Q: The target is a bacterial exonuclease: MFTHVDSPLLEEISAVTDDSGRYYSTPTGKLPSVTTVTGFKKAKFFAKWRAKNPREAKRVTSRGNTFHKLIEDYLNNEFVLERDKGDVFPNILELFLQLKPELDKIDNIVALEVPLWSTSVGLAGRVDCIAEHDGTLSIIDFKGSTRSKRREDIENYFLQATAYALMWQDRTGNAIDRFKILISCEDGEVQVFEGRPIDYTEKLFNEIRDYQESMGLFG

The starting minibinder is: MRRLPFSFQRLIRRAARGDPRALREIERAFRETVRAYRSGQITYRLFLRFQLALALALRIAYRARRR

Backbone model:
């Protein structure tokens, strides 16, 4: 049973996706999503891959959505394993059971699937989870993956988490100095990558600058 | 807590005017805030606050130069 602590009330934001990526309508205007900005350099590669692999692309998207929903329900104390496991596709249940020992280290949940934005940073998004993990207040992101990842290949996840830490402080005034990326892999691996936003803020702002340059924006 | 070797007000004003030095000065300031935190001169909360202020200055500078 997970403990939820008082969290600030944040305005909802709505997502719109177009040919250039995902944007959010925020109280101060339209802002690009964290994932669009941190992923834009590889966007053509992944679009090409999806076109060549439409069945696998659909499978991976459905896997991600279903896995995130199951984790969200579990952390909200709305999924009870022995009661509800029959309602879950076997492959999703397997990914969940692999990650469960790490999920069970989560406590004092401050935010779960919460919208964040910052005019100063120029980004918007929806953070998976902000909570203690293994005793440390962290930005927490959950991934299902076909194969295990190398740290050098997922730096964009670290930039995304860093952006959420900045947006969280912009919205709430509260600082978070740790992030954790929890990955459950179909090859049987479970990975926890962690880091500190301070080590990635310069890289994040370089990526934001590069994104704006690639879009031909005057501002 | 020690003061940083720059003024946010001055950086923002230069950025808004389209000063050609603004981008490099802002980039230097990002690195200075990291060094300030790592050397114990500022708290982590203040470090992130400075990063937000510098991010705003960067957006202003980029817009002023691109129009």
């Amino acid at each position: 049973m997970f403990t939820h602590v008082d969290s600030p009330l944040l305005e909802e934001i709505s997502a719109v996706t177009d040919d250039s990526g995902r944007y959010y309508s925020t109280p101060t205007g339209k802002l690009p999503s964290v994932t669009t900005v941190t992923g834009f350099k590889k966007a053509k590669f992944f679009a090409k891959w999806r076109a060549k692999n439409p069945r696998e692309a659909k499978r991976v998207t459905s896997r991600g959505n279903t896995f995130h929903k199951l984790i969200e329900d579990y952390l909200n104390n709305e999924f009870v394993l022995e009661r509800d496991k029959g309602d879950v596709f076997p492959n999703i249940l397997e990914l969940f059971l692999q990650l469960k020992p790490e999920l069970d280290k989560i406590d004092n949940i401050v935010a779960l699937e919460v919208p964040l934005w910052s005019t100063s940073v120029g980004l918007a998004g929806r953070v998976d989870c902000i909570a203690e993990h293994d005793g440390t207040l962290s930005i927490i992101d959950f991934k299902g993956s076909t194969r295990s990842k190398r740290r050098e290949d997922i730096e964009n996840y670290f930039l995304q988490a860093t952006a959420y830490a900045l947006m969280w402080q912009d919205r709430t005034g509260n600082a978070i100095d740790r992030f954790k990326i929890l990955i459950s892999c179909e090859d049987g691996e479970v990975q926890v990558f962690e880091g500190r936003p301070i080590d990635y803020t310069e890289k994040l702002f370089n990526e934001i600058r590069d994104y704006q340059e690639s879009m031909g924006l005057f501002g | 807590m020690r003061r940083l070797p720059f003024s946010f007000q001055r950086l923002i004003r230069r950025a808004a005017r389209g000063d050609p030095r603004a981008l490099r000065e802002i980039e230097r300031a990002f690195r200075e805030t990291v060094r300030a935190y790592r050397s114990g001169q500022i708290t982590y909360r203040l470090f992130l606050r400075f990063q937000l202020a510098l991010a705003l200055a960067l957006r202003i500078a980029y817009r002023a130069r691109r129009r």

How does it sit?

A: Its second and third helices form the interface. Binder Y44, L48 and L52 cover target L166, Q169 and A175, while F30, V34 and F47 meet target I198 and F205. All structures and binding effects here are computed, not measured.

Q: Should I prioritize R49Q with Y62L?

A: Yes, predicted binding rises, and both changes carry forward. L62 gives up tyrosine's hydrogen bonds to target E213 and rests against R209, Q212 and F218. Position 49 only grazes target Q169 either way, suggesting that 62 matters more, though neither change is isolated.

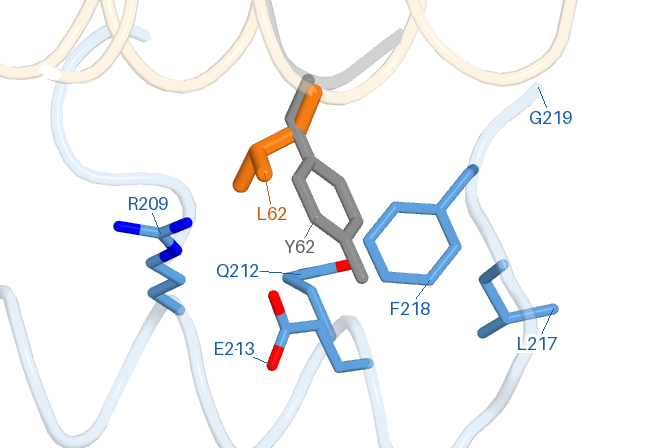
Y62L near target R209, Q212 and E213, with the old side chain gray, the new orange and target residues blue. These views use one predicted model apiece and draw its polar contacts as dashes; the description keeps to bonds found in a majority of the models.

Q: Do R45N, R63L and R66L weaken or strengthen binding?

A: Neither; predicted binding is steady, so they are not kept. N45 still hydrogen-bonds to target G173's backbone. The leucines lose contact with target L217 to G219, which therefore seems dispensable.

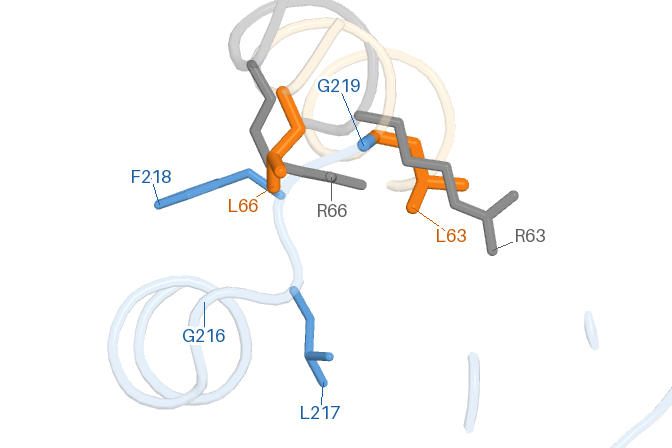
R63L and R66L near target G216 to G219.

Q: Would E27D, L52F and R59Y bind any differently from the best design so far?

A: Yes, far more weakly, by prediction. Beforehand, E27 pairs with target R209, L52 touches target L166 and D170, and R59 bonds to target T119. The variant cannot be placed reliably, so contacts cannot explain the loss.

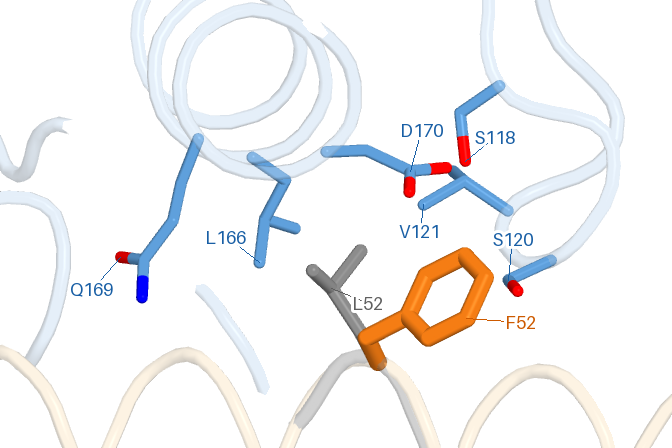
L52F laid onto the earlier pose, near target L166, Q169 and D170.

Q: I'm thinking about Y44S with R66Y. Worth it?

A: Probably not; binding is predicted to fall sharply. Y44 lies across target A175, I176 and D177 and bonds to I176's backbone, whereas serine reaches only D177. Y66 exchanges the target's tail for E213. Since an earlier trial tolerates losing R66, the missing ring at 44 is the likelier cause.

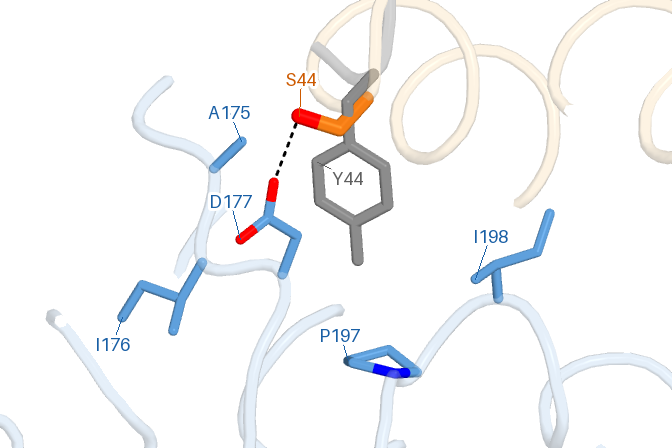
Y44S near target A175, I176 and D177.

Q: Should E27F with V34K be a priority?

A: Yes, predicted binding rises greatly, and both are kept. F27 trades a salt bridge to target R209 for contact with F205 and N206. K34 still touches target I198 and adds a salt bridge to E202, plausibly because lysine offers both a hydrocarbon stem and a charged tip.

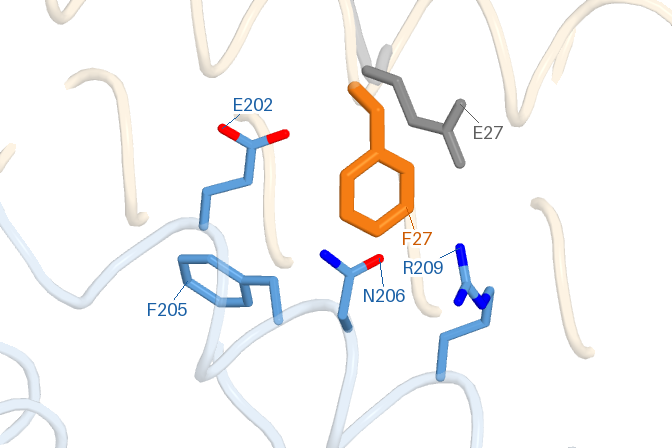
E27F near target F205, N206 and R209.

Q: Does L48F with R59L weaken or strengthen binding?

A: It weakens predicted binding. F48 reaches target A165, L166 and P197, but binder Y44 loses its bond to target I176, perhaps displaced by the added bulk. L59 replaces a hydrogen bond to target T119 with contact at V121 and Q212. Either change could be responsible.

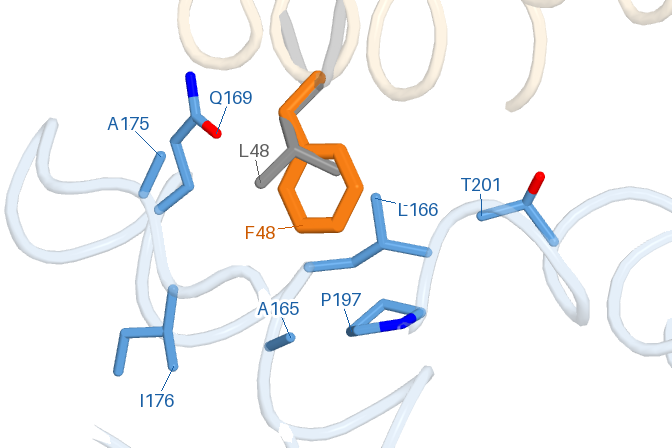
L48F near target A165, L166 and P197.

Q: Would F47V, L52E and L62I make any difference?

A: Yes, modelled binding is far weaker. V47 keeps target I198 but loses T201, while I62 retains leucine's contacts. E52 puts a negative charge beside target D170, where leucine fits snugly, so repulsion probably contributes.

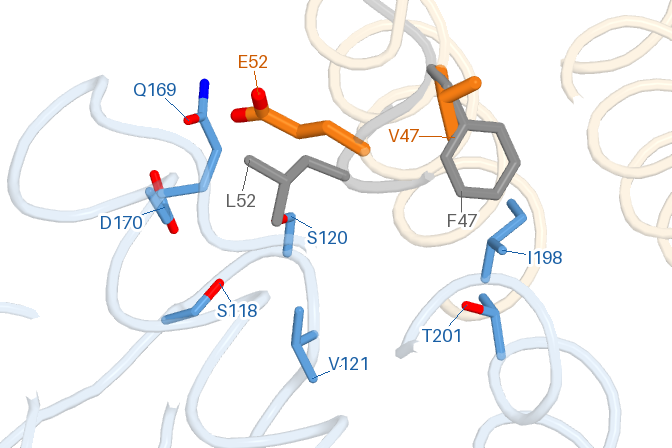
L52E and F47V near target D170, I198 and T201.

Q: Is F47M with L48Y worth making?

A: Probably not; a large drop is predicted. M47 loses target T201, and although Y48 adds target L166, binder Y44 again loses its bond to target I176. Both trials with a ring at 48 share that loss, which suggests crowding.

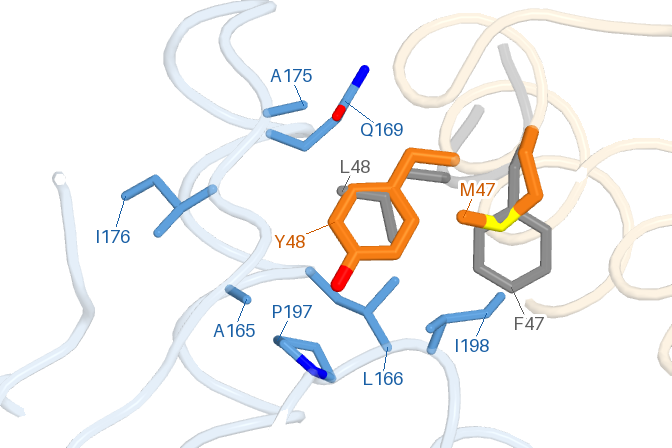
L48Y and F47M near target L166, I176 and I198.

Q: Should I prioritize A55G, R59Q and R65A?

A: Yes, predicted binding improves, and all three carry forward. Q59 hydrogen-bonds to target Q212 instead of T119, and position 65 makes no lasting contact either way. G55 sheds alanine's packing against target V121 and F205, but binder L52 and L56 gain interactions with target S120. Glycine may let the helix settle closer.

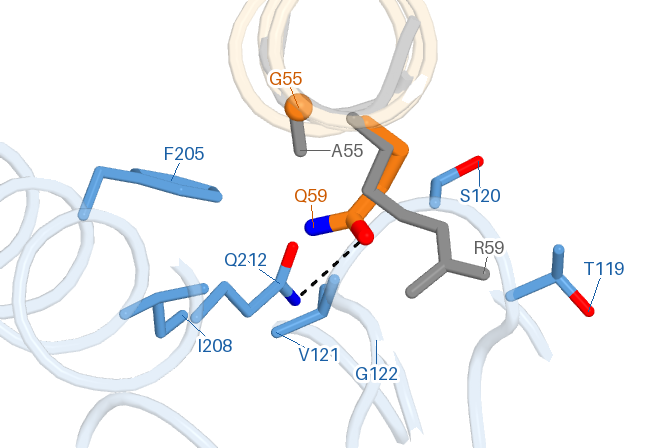
R59Q and A55G near target S120, V121 and Q212.

Q: Do L56Y and L58N strengthen binding or weaken it?

A: They weaken it greatly in the prediction. Y56 preserves leucine's contacts with target S120, but N58 only brushes target F205, and binder K34 loses its salt bridge. Removing a hydrophobic partner for the F205 ring is the likelier problem.

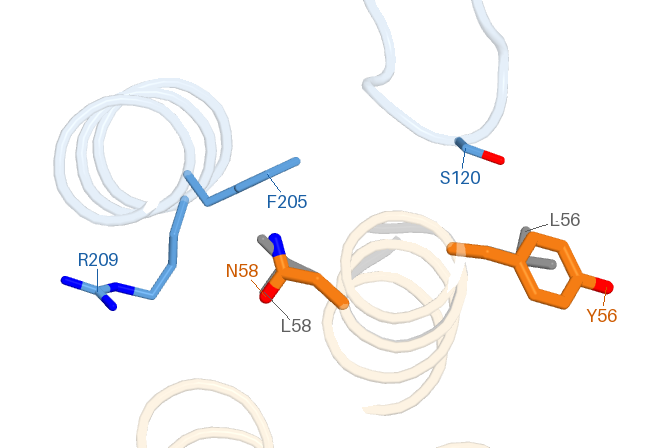
L56Y and L58N near target S120 and F205.

Q: Would L23Q with F27Y bind any differently?

A: Yes, more weakly, as modelled. Position 23 stays at the fringe. Y27 hydrogen-bonds to target N206 and F205's backbone but loses phenylalanine's packing there, and binder K34 parts from target E202. This patch may prefer a ring without the hydroxyl.

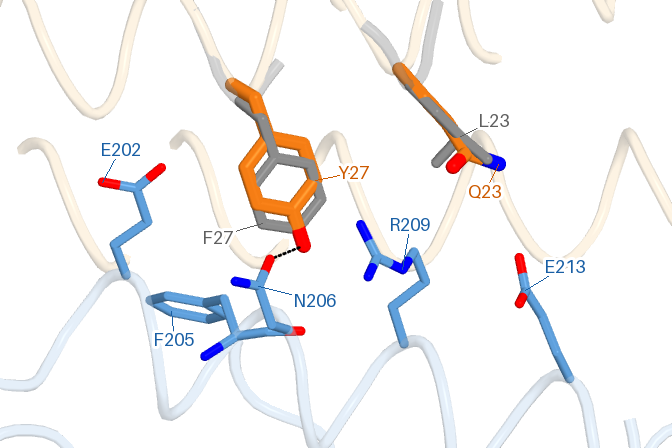
F27Y and L23Q near target E202, F205 and N206.

Q: How about L56K with Q59M? Worth it?

A: Not for binding; no change is expected, and neither is kept. K56 retains the bond to target S120, which runs between backbones and needs no particular side chain. M59 swaps the hydrogen bond to target Q212 for nonpolar contact with V121 and I208, possibly an even trade.

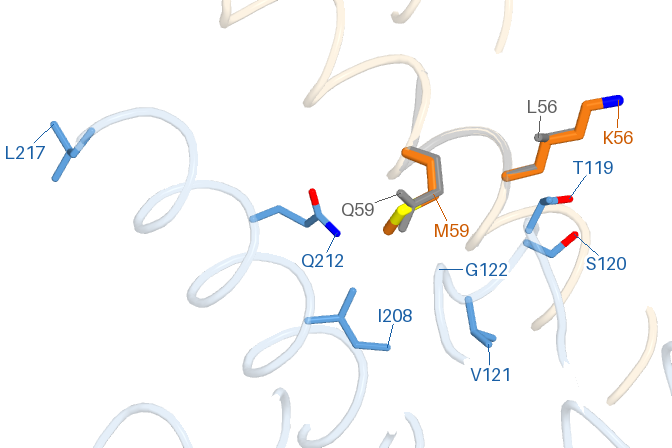
Q59M and L56K near target S120, V121 and I208.

Q: Does R38E with L56K deserve priority?

A: Not particularly; predicted binding is about the same, so the best design so far stands. K56 again holds target S120. E38 loses the salt bridge to target D199, and binder K34 loses its own to target E202, so neither bridge appears essential.

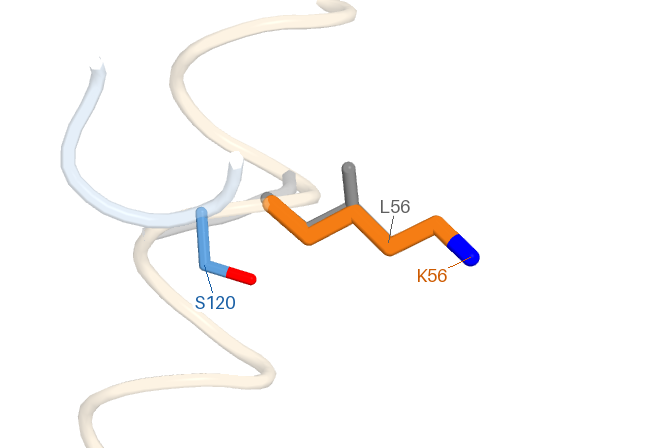
L56K beside target S120.

Q: Does F27E with R66A weaken or strengthen binding?

A: It weakens computed binding. E27 regains the salt bridge to target R209 but gives up the ring's contact with F205 and N206, and binder R31 and K34 lose their bridges to target E202. A66 releases target L217. Because R66 seems dispensable earlier, the evidence points toward position 27.

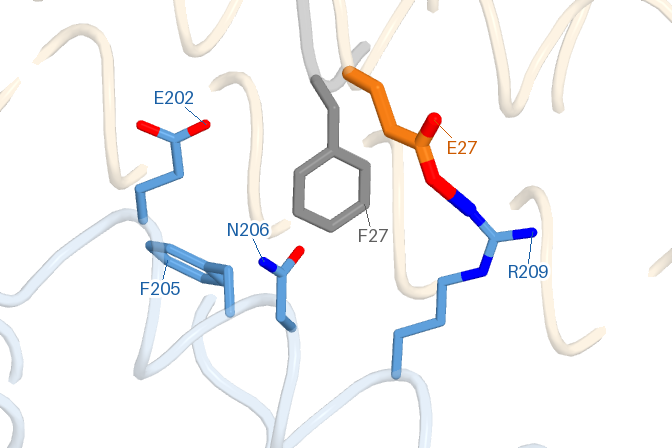
F27E near target F205, N206 and R209.

Q: Would R45T with L52H alter binding?

A: No, essentially no difference is predicted, and they are not kept. T45 loses arginine's bonds to target Q169 and G173. H52 still touches target L166 and D170 and adds hydrogen bonds to S120, Q169 and L166's backbone. These may offset the losses, which include binder L56's hold on target S120.

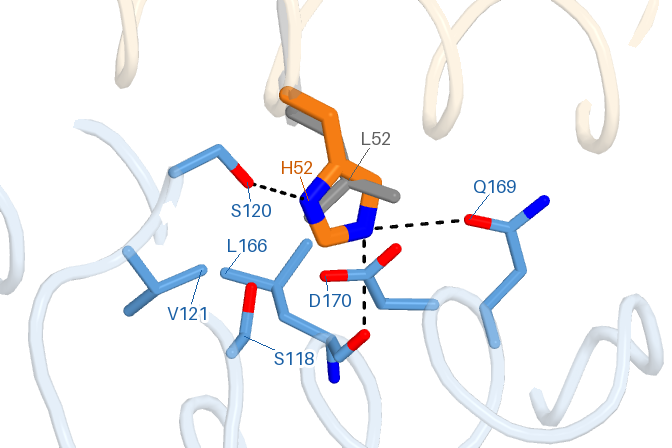
L52H near target S120, L166 and Q169.

Q: I'm considering Y44R with L62R. Worth it?

A: Probably not; binding is predicted to fall steeply. Y44's contacts with target A175 to D177 vanish, as do L62's with target R209, Q212 and E213, and the binder shifts. Neither arginine finds a stable partner, and target R209 may repel the one at 62.

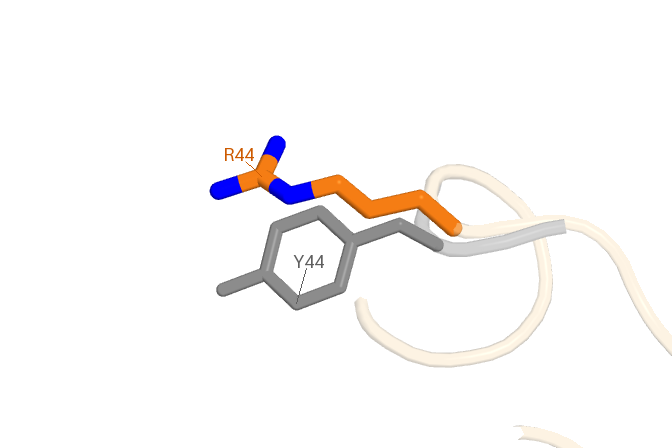
Y44R, with the old binder laid onto the new pose.

Q: Which design comes out best overall?

A: The one carrying E27F, V34K, R49Q, A55G, R59Q, Y62L and R65A: MRRLPFSFQRLIRRAARGDPRALREIFRAFRETKRAYRSGQITYRLFLQFQLALGLALQIALRAARR

Its predicted binding is far better than the starting design's, and its interface is modelled with confidence.

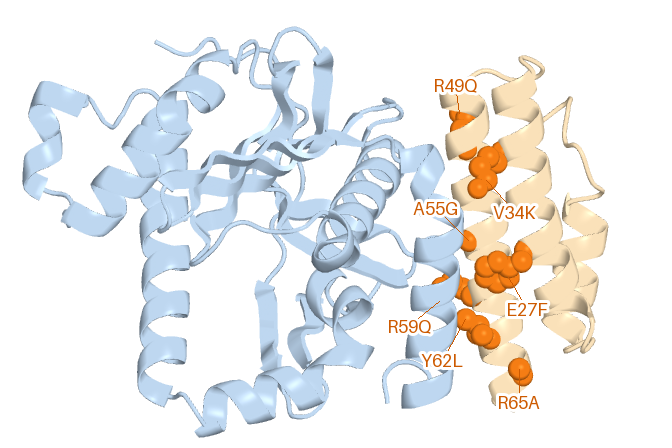
The final complex, with the target pale blue, the binder pale orange and changed side chains as orange spheres.

Q: What does this target want from a binder?

A: The predictions favor hydrophobic cover for target F205, from binder F27, F30 and L58, and for target I198 and T201, from binder F47. They favor tyrosine at 44 against target A175 to D177, with leucine beside it at 48, and leucine or histidine at 52. Binder K34, G55 and L62 belong to improving combinations, while 38, 45, 56, 59 and 66 accept some substitution.

Since the changes come in groups, these preferences are inferences. They argue against replacing Y44 or F47, and against rings at 48, negative charge at 52, polar groups at 27 or 58, and arginine at 62.